On 7,8-dihydroneopterin aldolase, a bacterial enzyme of folate synthesis, the binder covered a surface made of a short, charged helix, the neighbouring strands and a largely nonpolar loop rich in proline.

Target sequence: MDAIVIEGIEFYGFHGATPEEQRIGHRYLVDVELCLSLEAAGESDDLADTVDYGVVASRIVQIGTVQQCRLLEALAERMAAALLAELPVERVRLRIRKPCPPMPVIAAAAGVEIQRTRAPDTAGPPGLVV

Starting minibinder, 92 residues: SEEDEYEERIEEHAEEYLEMLERVEKIEDEKEREALYKYSLKHIRMHLQYVAKRYGVEKFDVSEEELDKDLAKELLKEVIEFMRERRERRRR

Predicted starting complex, target first:
């Protein structure tokens, strides 16, 4: 399946399981893969036939900076749900990472990755996006 | 090299901790600021001890009682310099 790919979307957010972590904040990196057919856009060369990845990146940053979650799993879920609800895409793969995580070991990053597929019956009210 | 990349990660962690201390210093509420210093210093000490053990550098092996925000800033800067000097020696 074709996909639009955006890697390394960066924002500063205040997520975490402890009050201290939430108050201090961290840099976050998000990679996203939006699965949809790209055939129509490839044939037409028309922006109207595709998904604007600049808009996607802005939306991810907005969610990551405006909301505050205890778990990256919850943050990833909210981002994926918003993209599926707002964009004509079949599936979202999304990875959130903290570079240089505060751990007793050296790691380049720590984070989560999820994949969510548009459910066949997603025609519910707009206020039920998750 | 693998060693250069690994030591760059150690350096980057030290830089992130320095930025963390700068953010904590700007917090106006004294009680909150002190709690966040305690949190930050715990993680900084772990990092310093890791470097001390890996490279045999005694000055980084600090006790909890010795480490305050000023010493932490000093030692983190020294970790950064230490990593840069090691890379430079390998290039020679």
């Amino acid at each position: 399946m074709d996909a639009i790919v955006i890697e390394g979307i960066e924002f500063y957010g205040f997520h975490g399981a402890t009050p201290e972590e939430q108050r201090i904040g961290h840099r976050y990196l998000v990679d996203v893969e939006l699965c949809l057919s790209l055939e129509a856009a490839g044939e037409s060369d028309d922006l109207a036939d595709t998904v604007d990845y600049g808009v996607v990146a802005s939306r991810i940053v907005q969610i990551g900076t405006v909301q505050q979650c205890r778990l990256l799993e919850a943050l990833a879920e909210r981002m994926a749900a918003a993209l599926l609800a707002e964009l004509p895409v079949e599936r979202v793969r999304l990875r959130i990472r903290k570079p240089c995580p505060p751990m007793p070991v050296i790691a380049a990053a720590a984070g989560v990755e999820i994949q969510r597929t548009r459910a066949p019956d997603t025609a519910g009210p707009p206020g039920l996006v998750v | 090299s693998e060693e250069d990349e690994y030591e760059e990660r150690i350096e980057e962690h030290a830089e992130e901790y320095l930025e963390m201390l700068e953010r904590v210093e700007k917090i106006e509420d004294e009680k909150e600021r002190e709690a966040l210093y305690k949190y930050s210093l715990k993680h900084i000490r772990m990092h310093l001890q890791y470097v001390a053990k890996r490279y045999g550098v005694e000055k980084f092996d600090v006790s909890e009682e010795e480490l305050d925000k000023d010493l932490a800033k000093e030692l983190l800067k020294e970790v950064i310099e230490f990593m840069r000097e090691r890379r430079e020696r390998r290039r020679r």

The target's helix presented E20, R23 and I24, its strands Y12 and R27, and its loop the stretch from C100 to A108. The binder lay across them with its first two helices and their connecting loop. Computation, rather than experiment, supplied every structure and every judgement of whether a replacement helped, hurt or left binding unchanged. Each design was made from the baseline, meaning the best design up to that point, and compared with it.

## Design 1: L36N

L36N put a small amide in the binder's second helix, where leucine had rested against the target's E20, R23 and I24. The design ranked worse and was set aside. It gave no reliable pose, but asparagine was probably a poor partner for the target's I24 and the hydrocarbon stems of the charged residues beside it.

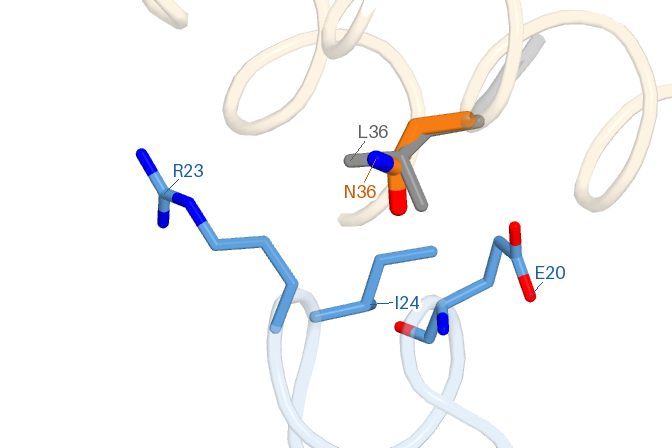
L36N beside the target's E20, R23 and I24, with the old side chain in gray, the new one in orange and target residues in blue. Here and below, any dashes link polar atoms that lie close in one sampled model; the description keeps to bonds found in a majority of the models.

## Design 2: I27F

In the binder's connecting loop, I27F replaced an isoleucine that touched the target's R23. It was predicted to improve binding and became the baseline. Phenylalanine met the same arginine, while the binder's E32 stopped packing against it but kept their salt bridge. A flat ring may have offered the arginine a better surface than a branched chain did.

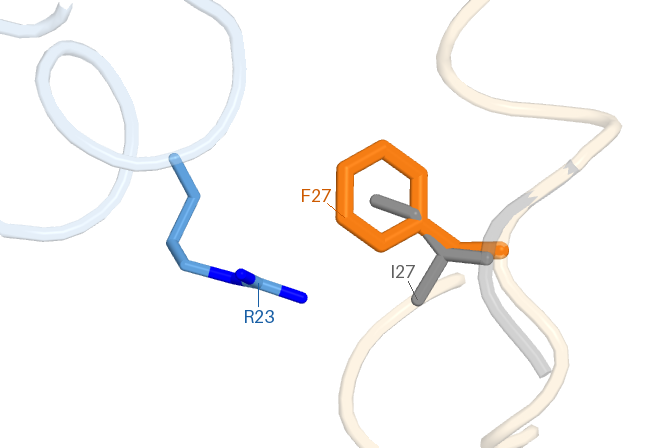
I27F beside the target's R23.

## Design 3: M46F

M46F exchanged a second-helix methionine, which lay against the target's P104, for an aromatic residue. The result was predicted to bind worse, so methionine stayed. Phenylalanine still touched that proline, and the contacts did not explain the decline.

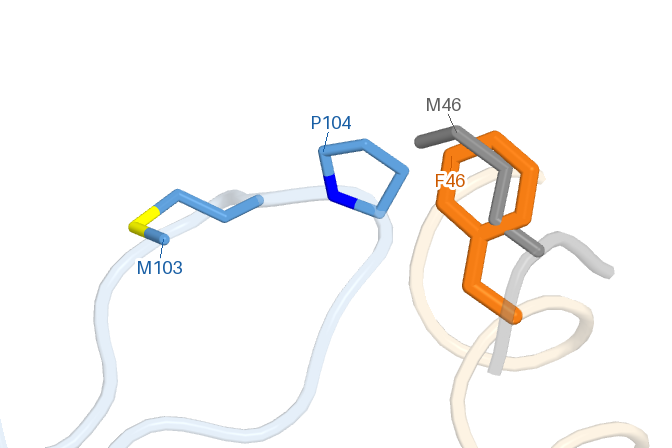
M46F near the target's M103 and P104.

## Design 4: E32L, Y39L, S40T

E32L, Y39L and S40T all fell in the second helix. The glutamate had formed a salt bridge with the target's R23, the tyrosine had covered the target's E20, E21 and I24, and the serine had grazed that isoleucine. Together they ranked far worse and were dropped. No dependable complex emerged. Losing the charge pair or the broad ring could have been responsible, but the effects were not separated.

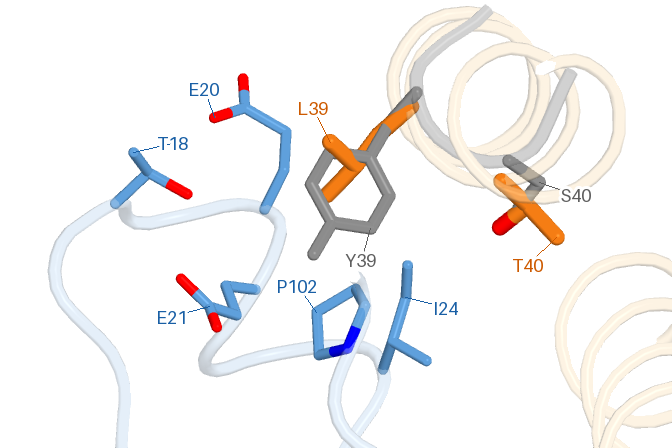
Y39L and S40T with the target's E20, E21, I24 and P102.

## Design 5: Y6F, R9S, F27E, L36F

Y6F and R9S altered first-helix residues that touched the target's I106, with the arginine also reaching A108. F27E and L36F altered residues on the target's R23, with the leucine also meeting E20 and I24. The set was predicted to impair binding severely and was not kept. The binder could not be placed with confidence, perhaps because both ends of its interface had been disturbed.

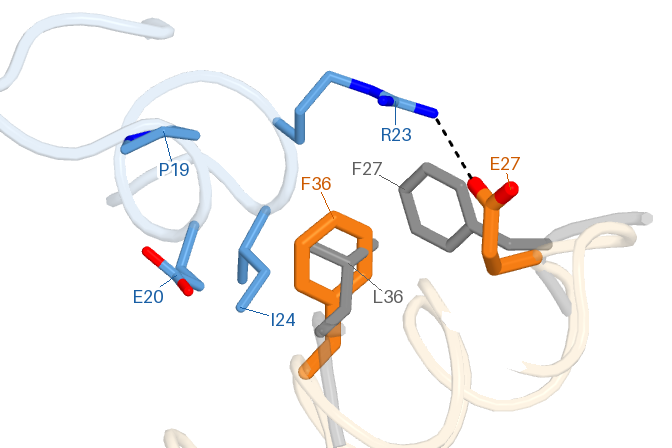
L36F and F27E near the target's E20, R23 and I24.

## Design 6: F27W

F27W enlarged the binder's loop ring that lay against the target's R23. It ranked worse, and phenylalanine remained. Tryptophan kept the contact and the binder's E32 packed against that arginine again, but the binder's H13 lost its hydrogen bond to the backbone of the target's A107. The larger ring may have shifted the binder enough to disturb a distant contact.

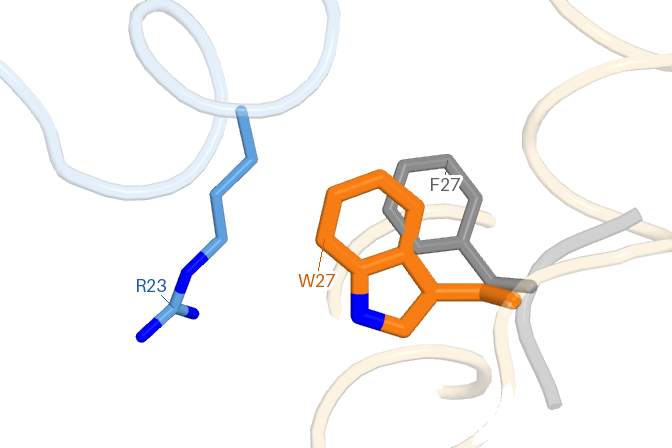
F27W beside the target's R23.

## Design 7: R9W, E19Q, E32Y

R9W replaced an arginine lying on the target's I106 and A108, E19Q a glutamate without a lasting target contact, and E32Y the salt-bridge partner of the target's R23. Predicted to bind far worse, the design was discarded. Its pose was uncertain. The bulky rings at interface positions were likelier causes than E19Q, although none of these replacements was tested alone.

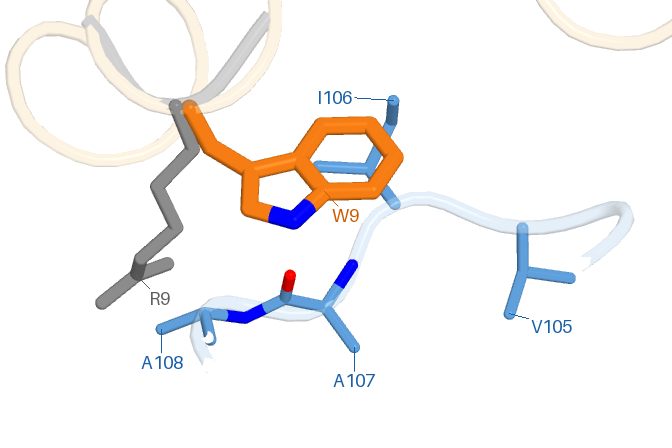
R9W, overlaid on the earlier design's pose, near the target's I106, A107 and A108.

## Design 8: Y6L, F27I, E32L, Y39F

Y6L changed a residue on the target's I106, while F27I and E32L changed partners of the target's R23. Y39F removed the hydroxyl from the ring covering the target's E20, E21 and I24. This combination ranked far worse, leaving the baseline in place. No trustworthy pose was found. Reversing the earlier gain at position 27 and removing the salt bridge may both have contributed.

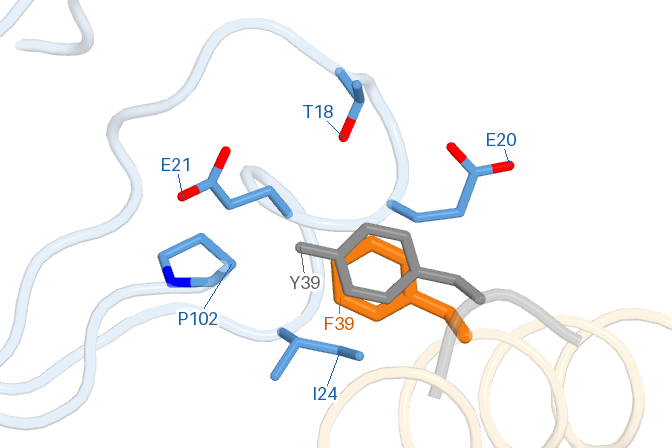
Y39F with the target's E20, E21, I24 and P102.

## Design 9: F27Q, E32D, Y39N

F27Q and Y39N substituted amides for rings, the former on the target's R23 and the latter on its E20, E21 and I24. E32D shortened the acid paired with that arginine. The replacements were predicted to impair binding greatly and were abandoned. The model gave no settled arrangement, plausibly because smaller, polar side chains covered the target's helix poorly.

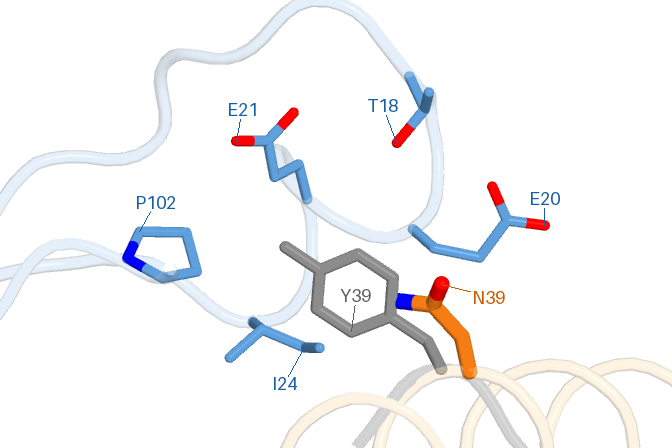
Y39N with the target's E20, E21, I24 and P102.

## Design 10: R9E, I10S, E16P, R23H

Along the first helix, R9E and I10S changed residues touching the target's I106. E16P replaced an acid that paired with the target's R27 and touched C100, and R23H replaced an arginine hydrogen-bonded to the target's Y12. The design ranked far worse and went no further. Its contacts could not be assigned reliably. Proline lacks the backbone hydrogen that a helix uses for bonding, making it one plausible cause among several.

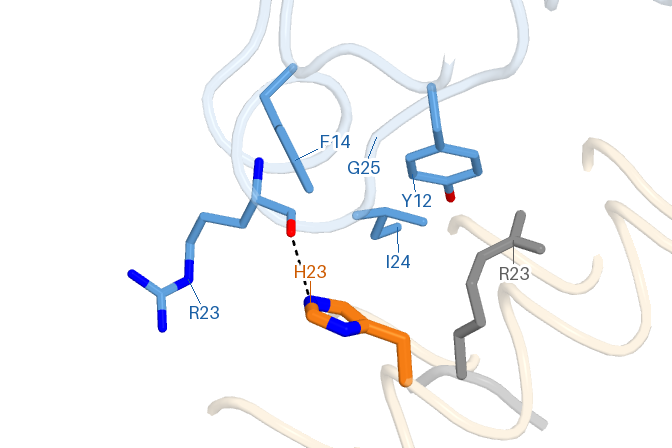
The binder's R23H near the target's Y12, F14, R23 and I24.

## Design 11: H13E

H13E replaced a first-helix histidine that sat against the target's C100 and I106 and hydrogen-bonded to the backbone of A107. It was predicted to bind worse, so histidine stayed. Glutamate only brushed the target's I106 and lost the other contacts. A flexible, negatively charged side chain apparently suited this nonpolar patch less well than a compact ring able to both pack and hydrogen-bond.

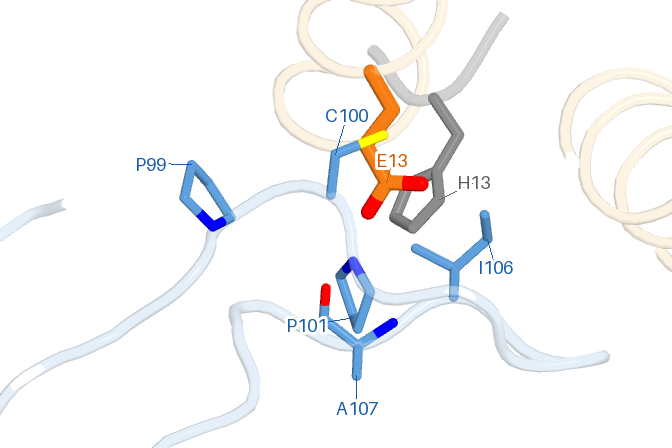
H13E beside the target's C100, I106 and A107.

## Design 12: M20R, F27T, Y39L

M20R introduced a charge where a first-helix methionine had met the target's I24. F27T removed the ring on the target's R23, and Y39L the ring over its E20, E21 and I24. The design ranked far worse and was not retained. No convincing pose resulted. Placing a charge beside isoleucine while shrinking nearby side chains probably weakened the nonpolar cluster there.

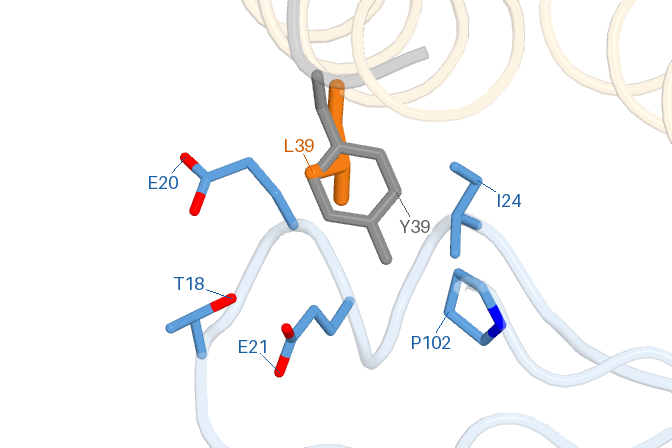
Y39L with the target's E20, E21, I24 and P102.

## Design 13: H13W

H13W put a larger ring in place of the histidine that touched the target's C100 and I106 and bonded to the A107 backbone. The replacement was predicted to impair binding and was dropped. Tryptophan preserved the packing, and the binder's H47 gained contact with the target's I106, but the hydrogen bond disappeared. This suggested that packing alone could not stand in for histidine's polar contact.

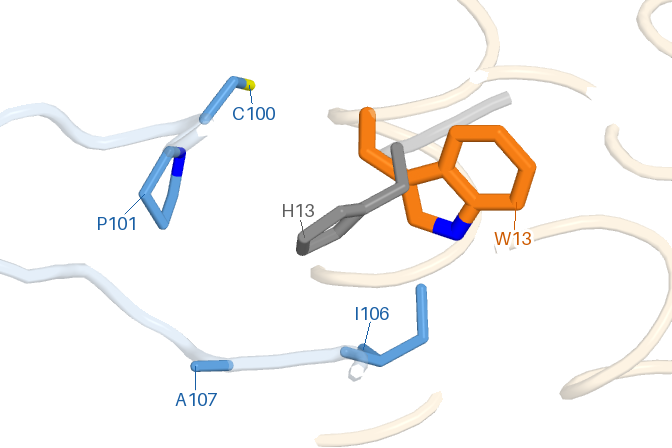
H13W beside the target's C100, P101, I106 and A107.

## Design 14: H13M, A35H, M46W

H13M replaced the histidine bonded to the target's A107. In the second helix, A35H enlarged a residue that grazed the target's E20, and M46W one that touched its P104. The design ranked worse, and the baseline held.

Methionine kept the packing on the target's C100 and I106 without the hydrogen bond. The new histidine hydrogen-bonded to the target's E20, and tryptophan reached both M103 and P104. The binder's R9 also gained backbone bonds to the target's P99 and A107, while its Y39 lost the target's E21. The added contacts did not suffice, possibly because of the loss at position 13.

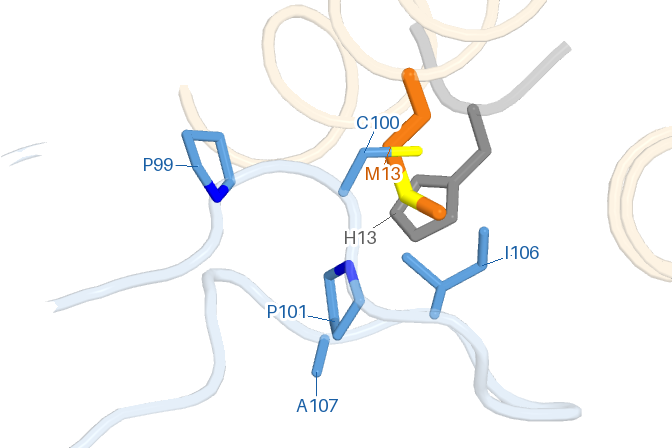
H13M beside the target's P99, C100, I106 and A107.

## Design 15: V24T, E32H, S40T

V24T made a first-helix residue on the target's I24 more polar, and S40T enlarged a serine that skimmed the same isoleucine. E32H replaced the acid paired with the target's R23. The result was predicted to bind far worse and was set aside. With no secure pose, the cause remained open, though a hydroxyl against nonpolar surface and a missing salt bridge were both candidates.

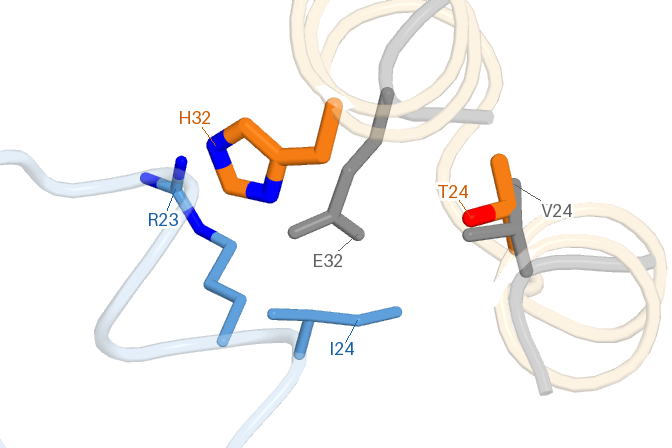
E32H and V24T near the target's R23 and I24.

## Design 16: E16M

E16M replaced the first-helix glutamate that formed a salt bridge with the target's R27 and touched C100. It ranked better and became the baseline. Methionine gave up the bridge, kept the target's C100 and added H26, while the binder's Y39 lost contact with the target's E21. An exposed salt bridge competes with water, so a flexible nonpolar chain may have been worth more here.

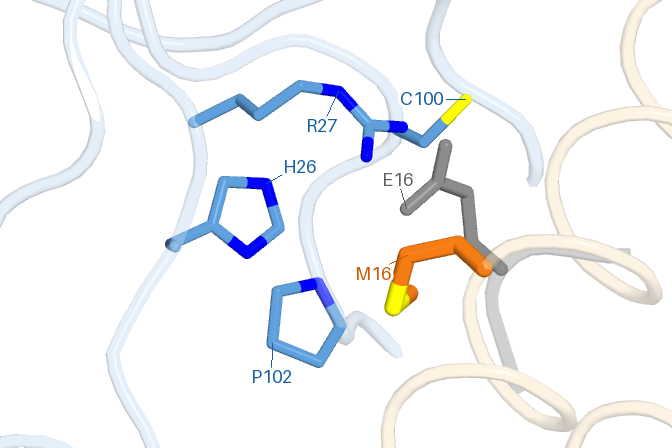
E16M among the target's H26, R27, C100 and P102.

## Design 17: E12K, R23M, V24A

In the first helix, E12K reversed a charge that grazed the target's C100. R23M replaced an arginine hydrogen-bonded to the target's Y12 and the backbone of I24, and V24A shortened a valine resting on that isoleucine. The set was predicted to impair binding sharply and was discarded. Lysine still grazed the cysteine, methionine touched the tyrosine without hydrogen bonds, and alanine had no lasting target contact. Lost packing, lost bonds or both could have explained the decline.

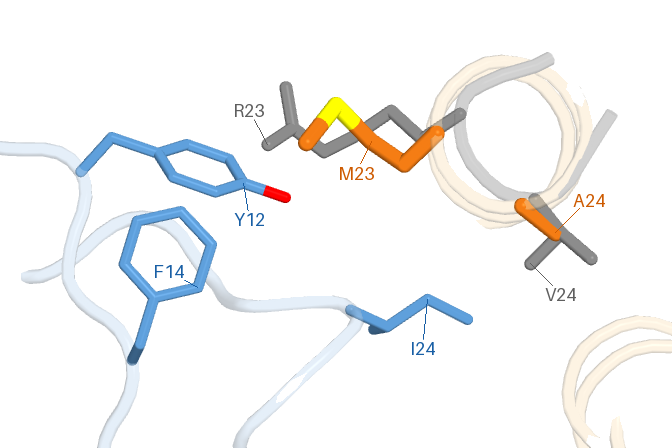
The binder's R23M and V24A near the target's Y12, F14 and I24.

## Design 18: E12D, Y39W, H43F, M46F

E12D shortened the acid grazing the target's C100. Along the second helix, Y39W replaced the ring on the target's E20 and I24, H43F the histidine on its P102, and M46F the methionine on its P104. The design was predicted to bind better, and all four replacements entered the baseline.

Tryptophan kept tyrosine's contacts and added the target's E21 and P102, spanning helix and loop. The binder's F43 met the target's P102 and M103. Positions 12 and 46 kept their contacts, and the binder's Y6 left the target's I106. Broader aromatic packing against the prolines probably helped. Since M46F alone had ranked worse, it may have been a cost that the others outweighed, or have fitted differently beside them.

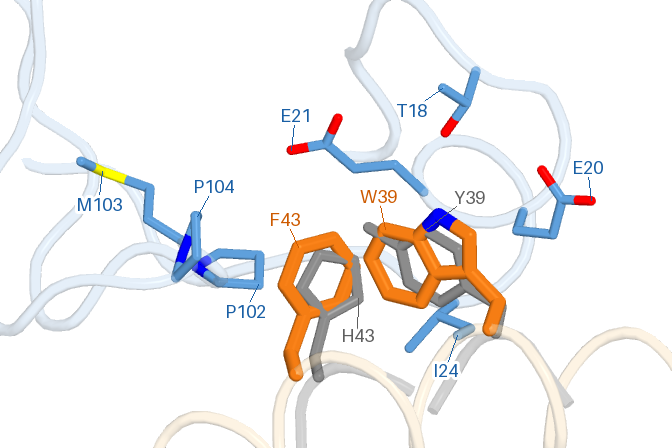
Y39W and H43F with the target's E20, E21, I24, P102 and M103.

## Design 19: R23I, H47L, R87M

R23I replaced the binder's arginine that packed against and hydrogen-bonded to the target's Y12. H47L changed a second-helix residue on the target's I106, and R87M a third-helix residue with no persistent target contact. The design ranked better, and all three were kept.

Isoleucine only brushed the target's Y12 and I24, leucine skimmed its I106, and methionine remained outside the interface. The binder's R9 gained packing on the target's I106 and A107, while its H13 lost the target's P101. These contacts did not clearly explain the gain, but they suggested that the hydrogen bond at binder position 23 was dispensable.

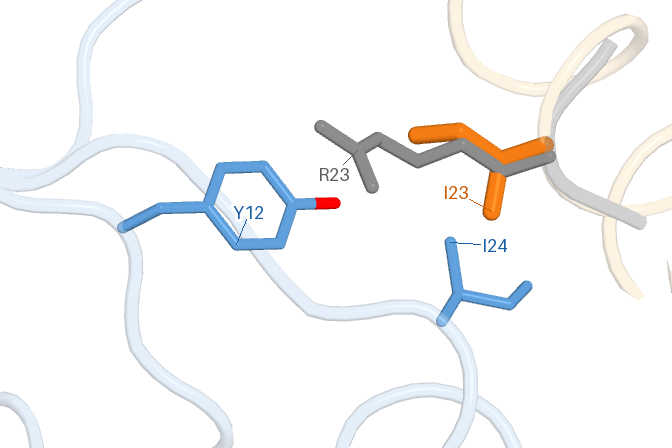
The binder's R23I near the target's Y12 and I24.

## The resulting binder and the target's preferences

Design 19 was the best overall and ranked far better than the start, with a confidently predicted interface. It carried E12D, E16M, R23I, I27F, Y39W, H43F, M46F, H47L and R87M.

Final sequence: SEEDEYEERIEDHAEMYLEMLEIVEKFEDEKEREALYKWSLKFIRFLLQYVAKRYGVEKFDVSEEELDKDLAKELLKEVIEFMRERMERRRR

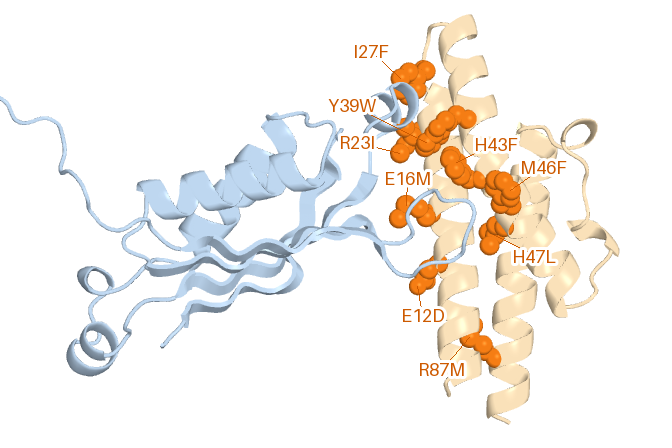
The whole final complex, with the target in pale blue, the binder in pale orange and side chains that differ from the start as orange spheres.

At the target's helix, the predictions favored a nonpolar cover for I24, supplied by the binder's M20, V24, L36 and W39. The target's R23 was met by the binder's L36, the acid E32 and a ring at position 27, where phenylalanine ranked above isoleucine and tryptophan. Every design that replaced the binder's E32 ranked far worse, although each also carried other replacements.

At the target's loop, the predictions favored histidine at binder position 13, which combined packing with a backbone hydrogen bond to the target's A107. Methionine was preferred to glutamate at binder position 16, against the target's H26 and C100. The binder's Y17, W39, F43, F46 and Y50 formed an aromatic face over the target's P102 to I106, and its R9 covered the target's I106 to A108. Support for W39 and F43 came only from a combined design, and F46 had no demonstrated benefit of its own.

The predictions argued against a small polar residue at binder position 36, extra bulk beyond phenylalanine at 27, and giving up the histidine at 13. They also disfavored combinations that stripped rings, nonpolar packing or the salt bridge from around the target's R23 and I24.